A nanobody against a DUF4911 domain-containing protein

Our starting design is a nanobody of 118 residues that sits against a largely helical surface of its target, a DUF4911 domain-containing protein from a Bacillota bacterium. Every structure and outcome here is computed, and none has been measured.

The target: MSKDSNKTLYRGEAEILLSVEMSYVAPLKAFLEAEEGLFFMRVNETDKHVRLLIPREEETRARRFLRDLQKIIPFKIVSVNKSIPLN

The starting binder: QVQLVESGGGLVQAGGSLRLSCVVSGSIPNVFYMGWYRQAPGKQRELVAAIFGRDKTVYVDSVKGRFTISKDNAKKTVYLQMNSLKPEDTADYFCNLGKRDESLRLVWGQGTQVTVSS

Computed backbone of the complex, before any changes:
Amino acid sequence: MSKDSNKTLYRGEAEILLSVEMSYVAPLKAFLEAEEGLFFMRVNETDKHVRLLIPREEETRARRFLRDLQKIIPFKIVSVNKSIPLN
Amino acid sequence: QVQLVESGGGLVQAGGSLRLSCVVSGSIPNVFYMGWYRQAPGKQRELVAAIFGRDKTVYVDSVKGRFTISKDNAKKTVYLQMNSLKPEDTADYFCNLGKRDESLRLVWGQGTQVTVSS
């Protein structure tokens, strides 16, 4: 089966990908940064995506916050991916 | 119950200035941000400016350098100083705050009209 028994398993984090127009990236970043310690954010310069890393146990709260934030900042949630550290 | 009351709108010539005020009444624990939005007829409400915590601010590009958001916590009031006004700034301006506990709950004022004539 696997020959890579020495590989490090992934941490328990969720990744959420957002799509947002460039003119709203700065407002979006400001709102996300104001919720300190919840979102670890990276912006891709060449596309309209913002990548968020969230502790897995905070995913439900983070997604609720994002859904509420959509009411005031135009963006879309593109995907939600989870890295689960299983043996 | 939290209520927001805007004032300071009116008719002004292009190039002029106005200062909007938003007075918050009631209990406001866990305020995440306070902000100003605007809505022109037939358009969606859009962000103008927001202030987070003590002094973090953000502006939409079309008003940056012309508008300044500020607050006076003792008076429970948020201000929007609008300078170098343009006809495209004509809109109904709404004060808004977001409370953060389990979720982000939004409270809106009823608005104050700003009309900028050329």

Numbering runs sequentially along each chain and follows no antibody scheme. The binder's CDR1 loop lays Phe32 and Tyr33 on a hydrophobic patch formed by target Phe31, Phe65 and Ile72. CDR2 covers target Pro27, Ala30, Phe31 and Ala34, while CDR3 follows the target helix from Arg64 to Ile72 and makes a salt bridge to target Glu35. The framework joins in, touching target Pro27 and Ile72. We compare each mutant with the incumbent, the best design so far.

What would you expect Arg54→Asn + Val58→Thr to do to binding? It is predicted to strengthen it, and this mutant becomes the incumbent. Both edits lie in CDR2. Position 54 has no steady contact before or after, and binder Thr58 rests on target Pro27 and Ala30 as valine did. Threonine keeps the branched shape and adds a hydroxyl, but the contacts do not explain the gain.

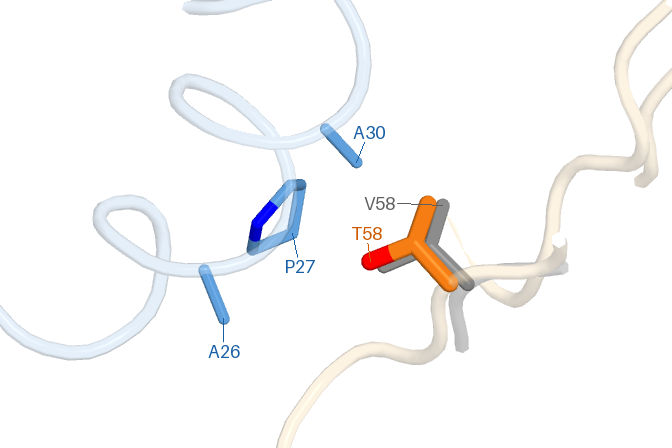
Val58→Thr beside target Ala26, Pro27 and Ala30, with the old side chain gray, the new one orange and target residues blue. Throughout, dashed lines are the polar contacts of just the one model drawn; the text goes by what most predictions agree on, which may be fewer bonds.

Is it true, as a colleague suggests, that Tyr59→His + Ser103→Thr + Leu106→Arg weakens predicted binding? Yes, greatly, and no reliable pose emerges. In the incumbent, Tyr59 and Ser103 only graze the target, whereas Leu106 in CDR3 lies against target Ile72. Bringing a charge to that hydrophobic contact is a plausible cause, though the edits cannot be separated.

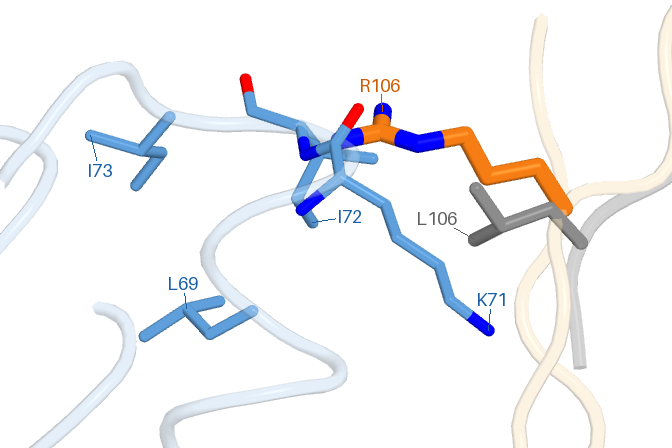
Leu106→Arg laid onto the earlier pose, with target Leu69, Lys71, Ile72 and Ile73.

After Tyr33→Asp, how well should this binder bind? Far less well, by prediction, and its placement becomes uncertain. The binder's tyrosine spans target Phe31 and Ile72. Aspartate is probably too short to do so, and its charge is costly to bury among nonpolar side chains.

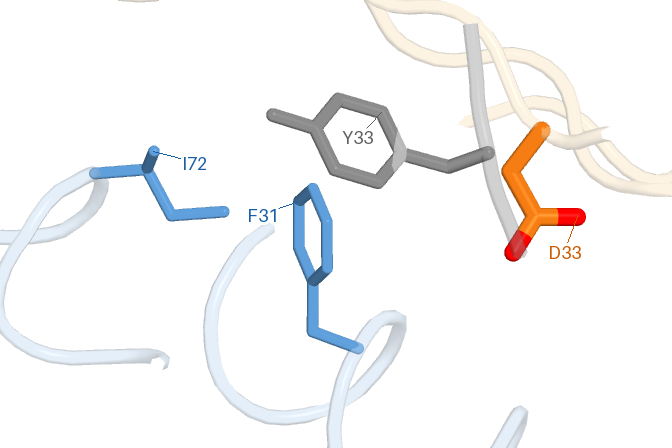
Tyr33→Asp laid onto the earlier pose, with target Phe31 and Ile72.

What, if anything, would you expect from Phe52→Val + Leu104→Glu? Predicted binding weakens. Binder Phe52 covers target Ala30, Phe31 and Ala34, but valine reaches only Phe31. Binder residue 104 gives up its packing and backbone hydrogen bond with target Asp68 and meets target Lys71 instead. The smaller side chain at 52, repulsion between the two acids, or both could be responsible.

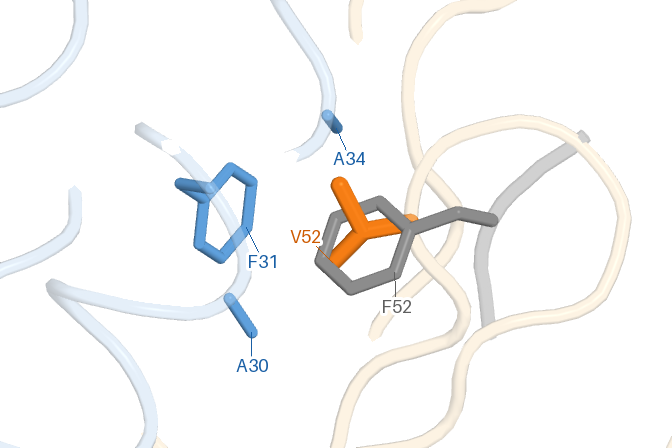
Phe52→Val beside target Ala30, Phe31 and Ala34.

Would you agree that Phe32→Met + Tyr33→Asp + Tyr59→Pro should bind more poorly? It is predicted to bind far more poorly, with no dependable pose. The binder loses both CDR1 rings that lie on target Phe31, and proline may distort the CDR2 backbone. The aspartate is very damaging alone, so we learn little about its companions.

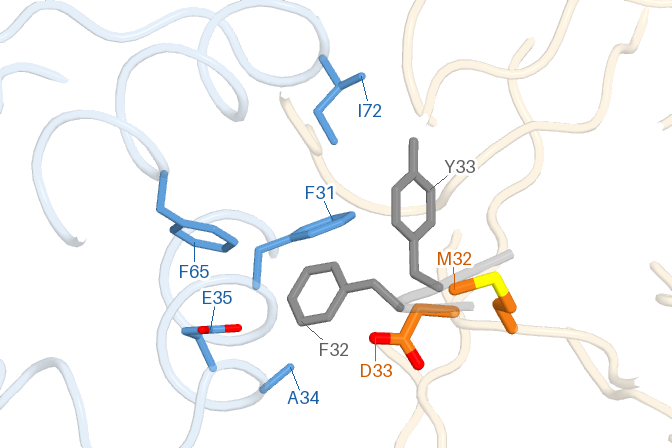
Phe32→Met + Tyr33→Asp laid onto the earlier pose, with target Phe31, Phe65 and Ile72.

How does the binder fare after Phe52→Leu? Modelled binding improves, and we carry this edit forward. Leucine keeps target Ala30 and Phe31 and releases Ala34. Binder Phe32 trades target Ala34 and Glu35 for Ile72, binder Thr58 hydrogen-bonds to the backbone of target Ala26, and binder Leu104 adds a backbone hydrogen bond to target Lys71. The smaller side chain seems to let the rest of the interface settle.

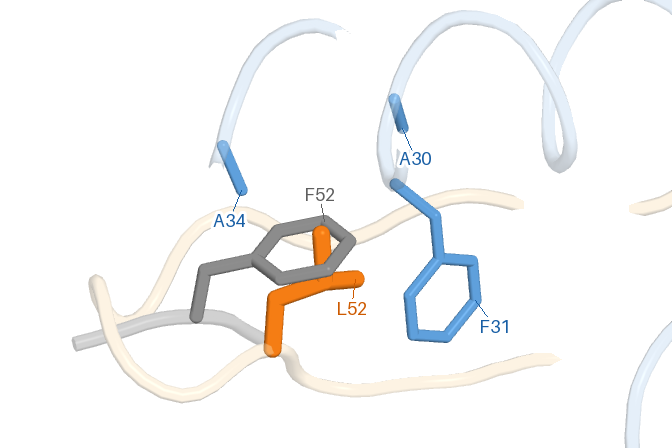
Phe52→Leu beside target Ala30, Phe31 and Ala34.

What do you expect Tyr33→Leu + Asn54→Val + Glu102→Phe to do? Computed binding falls sharply, and the pose shifts. Binder Leu33 keeps target Phe31 but loses Ile72, and binder Val54 has no steady partner. The new CDR3 phenylalanine lands on target Phe31, while binder Phe32 leaves the hydrophobic patch. The two rings may be competing for one surface.

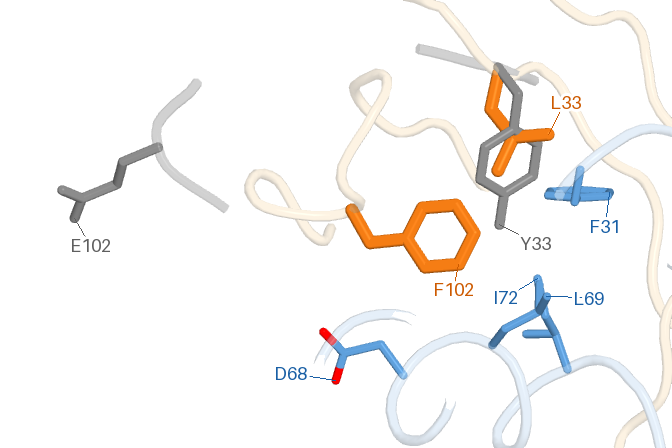
Glu102→Phe + Tyr33→Leu, the old binder laid onto the new pose, with target Phe31, Asp68, Leu69 and Ile72.

Suppose a colleague expects Leu52→Gly to weaken binding: do you agree? The prediction does, by a wide margin, and the binder adopts a different pose. Glycine has no side chain to place on target Ala30 and Phe31, and it loosens the backbone. Trimming this position apparently helps only while enough hydrophobic bulk remains.

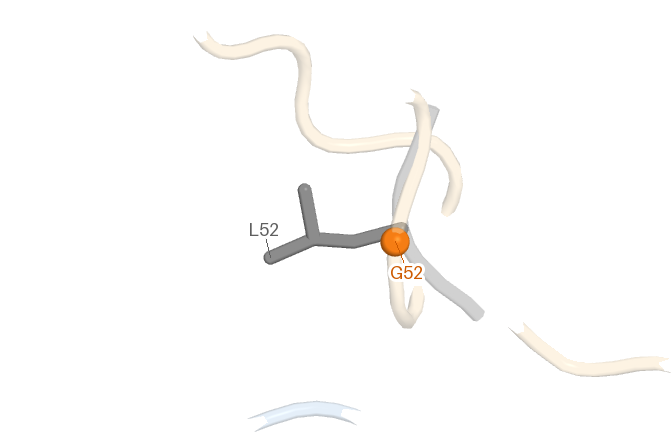
Leu52→Gly, with the old binder laid onto the new pose.

After Pro29→Glu + Phe32→Trp + Asn54→Ser, how well should the binder hold? Better, by prediction, and this is our new incumbent. Binder Trp32 keeps target Phe31, Phe65 and Ile72 and extends to Asp68 and Leu69. Binder Arg100 leaves target Glu35 for Asp68, although binder Leu104 loses its hydrogen bond there. Binder positions 29 and 54 make no steady contact, so the broader ring is a tempting explanation, but it is not tested alone.

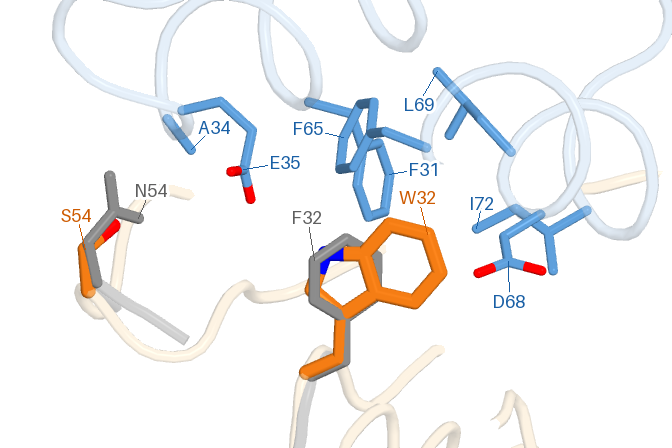
Phe32→Trp + Asn54→Ser, with target Phe31, Phe65, Asp68, Leu69 and Ile72.

What would you expect of Tyr33→Phe + Leu52→Ile + Leu106→Tyr? Predicted binding weakens. All three positions keep their partners, while binder Ile52 adds target Ala30 and binder Tyr106 adds target Lys71. The contacts leave this loss unexplained: touching more of the target need not mean fitting it better.

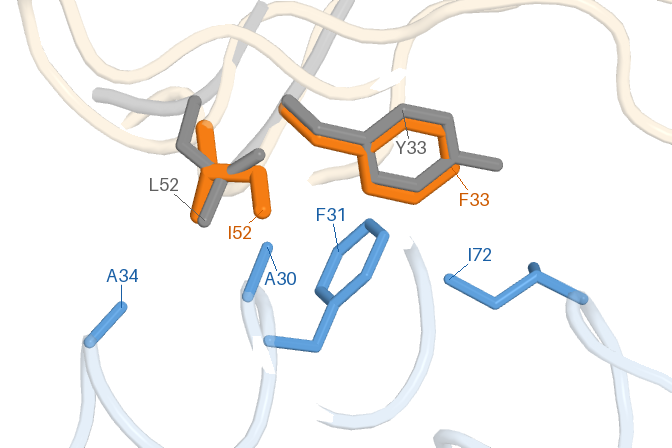
Leu52→Ile + Tyr33→Phe, with target Ala30, Phe31, Ala34 and Ile72.

Is it true that Tyr59→Val lowers predicted binding? No, it is comparable, and the incumbent stays. Either side chain merely brushes target Ala26 and Pro27, so this CDR2 position probably contributes little directly.

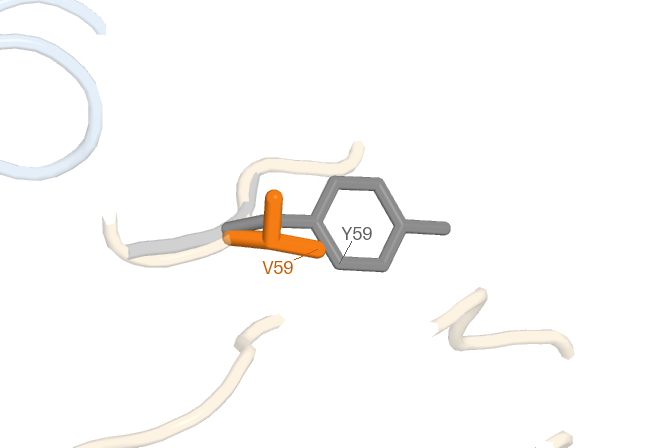
Tyr59→Val on the binder, in close-up.

Where does Tyr33→Met + Thr58→Leu leave us? With much weaker modelled binding. Methionine still reaches target Phe31 and Ile72, but leucine has no hydroxyl, and the hydrogen bond to target Ala26 disappears. Binder Leu58 now meets target Phe31, which binder Ala50 loses, and binder Glu46 loses its hydrogen bond to target Tyr24. Crowding at 58 may compound the loss of the ring at 33.

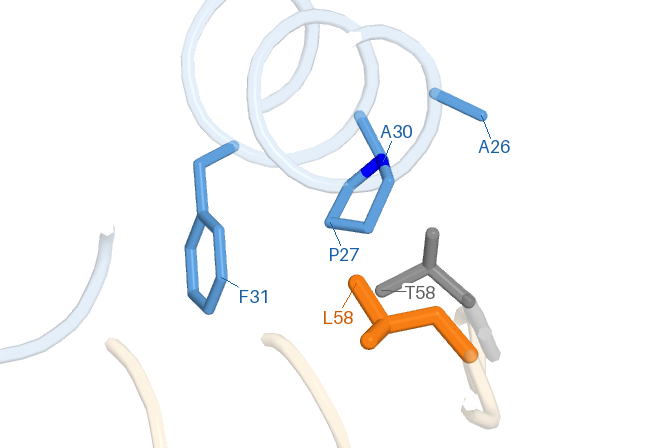
Thr58→Leu beside target Ala26, Pro27, Ala30 and Phe31.

What should Trp32→Phe + Leu52→Phe do, if anything? It greatly weakens predicted binding, leaving no trustworthy pose. The binder gives up tryptophan's reach to target Asp68 and Leu69 and regains bulk beside target Phe31. Yet earlier designs hold a pose with both phenylalanines, so the contacts do not account for so large a fall.

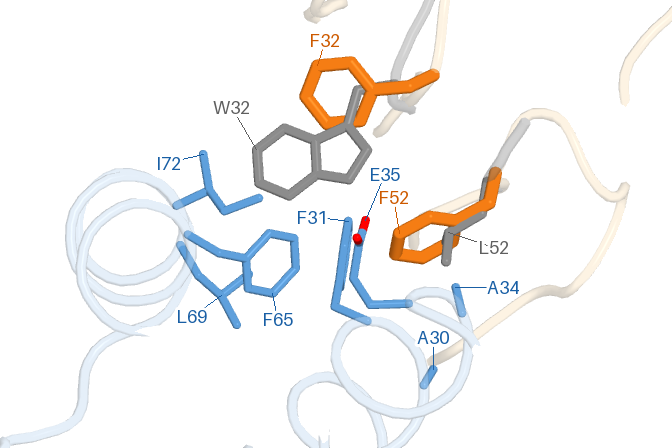
Trp32→Phe + Leu52→Phe laid onto the earlier pose, with target Ala30, Phe31, Phe65, Leu69 and Ile72.

A colleague expects Tyr33→Ser + Leu52→Ile + Leu104→Ile to bind more poorly; is that so? Yes, the prediction is poorer. Binder Ile104 makes backbone hydrogen bonds to target Asp68 and Lys71, and binder Ile52 adds target Ala30. But serine scarcely reaches target Phe31 and Ile72, and binder Trp32 loses target Asp68 and Leu69. The losses in CDR1 seem to outweigh the gains.

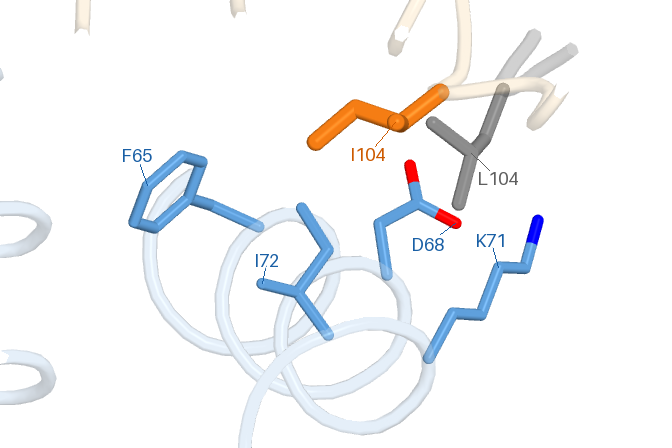
Leu104→Ile beside target Phe65, Asp68, Lys71 and Ile72.

After Tyr33→Thr + Arg100→His + Leu106→Tyr, how well should it bind? Far less well, by computation, with no convincing placement. In the incumbent, Arg100 lies along target Phe65 and forms a salt bridge with target Asp68. Histidine, shorter and mostly neutral, is unlikely to replace it, and the other two edits both alter contacts with target Ile72.

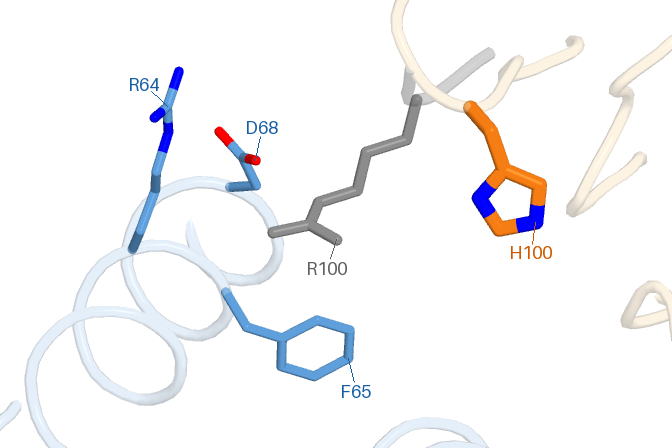
Arg100→His laid onto the earlier pose, with target Arg64, Phe65 and Asp68.

What would you expect from Arg100→Phe alone? Predicted binding drops steeply, and the pose is again uncertain. A ring could in principle lie against target Phe65, but it cannot pair with target Asp68. This suggests that arginine's charge and flexible reach matter more here than hydrophobic bulk.

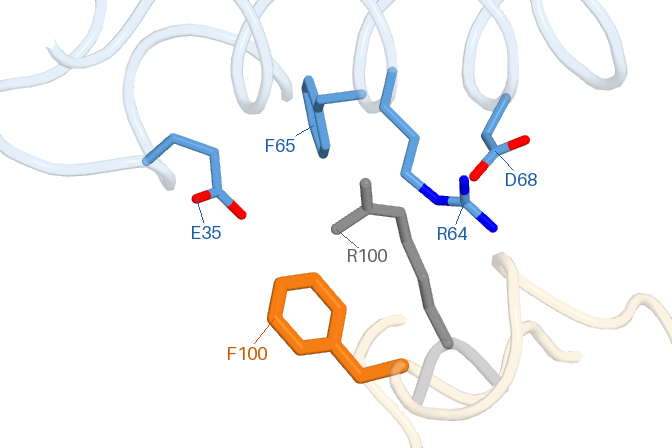
Arg100→Phe beside target Glu35, Arg64, Phe65 and Asp68.

Is it fair to expect weaker binding from Tyr33→Ser + Leu52→Phe? Yes, it is predicted to be far weaker. Binder Phe52 regains target Ala30 and Ala34, while serine only skims target Phe31. Binder Trp32 moves to target Ala34 and abandons Asp68, Leu69 and Ile72. Contact near target Ala34 appears to be a poor exchange for spanning the patch.

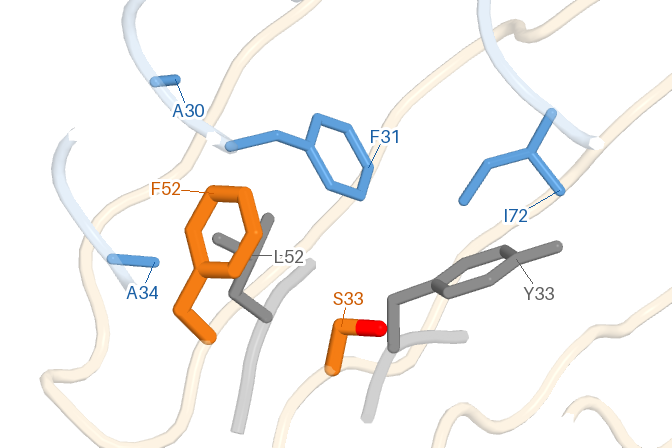
Leu52→Phe + Tyr33→Ser, with target Ala30, Phe31, Ala34 and Ile72.

How does the binder do after Tyr33→Thr + Glu102→His + Leu104→Phe? It is predicted to bind less well. Binder Thr33 loses target Ile72, binder His102 loses the backbone hydrogen bond to target Arg64, and binder Arg100 no longer packs against target Asp68. The new phenylalanine picks up target Ile72, apparently without making up the difference.

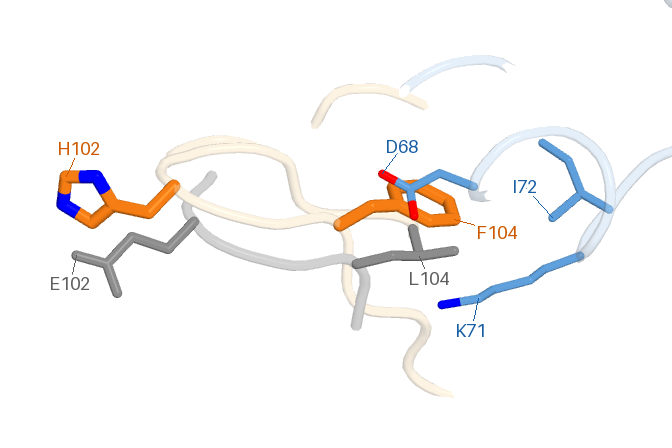
Leu104→Phe + Glu102→His, with target Asp68, Lys71 and Ile72.

The best design overall therefore carries Pro29→Glu + Phe32→Trp + Phe52→Leu + Arg54→Ser + Val58→Thr. It is predicted to bind far better than the start, and its interface is modelled with confidence.

Its sequence: QVQLVESGGGLVQAGGSLRLSCVVSGSIENVWYMGWYRQAPGKQRELVAAILGSDKTTYVDSVKGRFTISKDNAKKTVYLQMNSLKPEDTADYFCNLGKRDESLRLVWGQGTQVTVSS

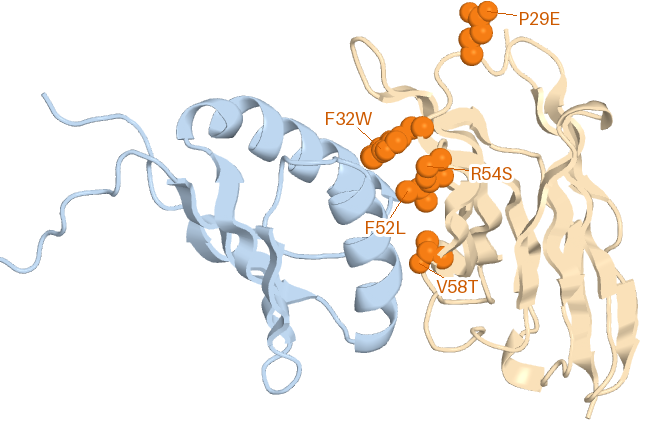
The whole final complex, with the target pale blue, the binder pale orange and side chains that differ from the start as orange spheres.

What, then, does this target want? The predictions favor aromatic cover for its Phe31, Phe65 and Ile72, supplied by binder Trp32 and Tyr33. Every mutant replacing that tyrosine fares worse, although only aspartate is tested alone. They favor a medium hydrophobic side chain at binder position 52, where leucine beats both phenylalanine and glycine, and arginine at 100 to pair with target Asp68. With less certainty, since these positions change only alongside others, they favor a small hydrogen-bonding threonine at binder position 58 and leucines at 104 and 106 along the target helix.

The predictions argue against aspartate on the hydrophobic patch, against emptying or overfilling binder position 52, and against trading the binder's Arg100 for a ring. Extra contacts elsewhere do not appear to compensate for pulling CDR1 off the patch.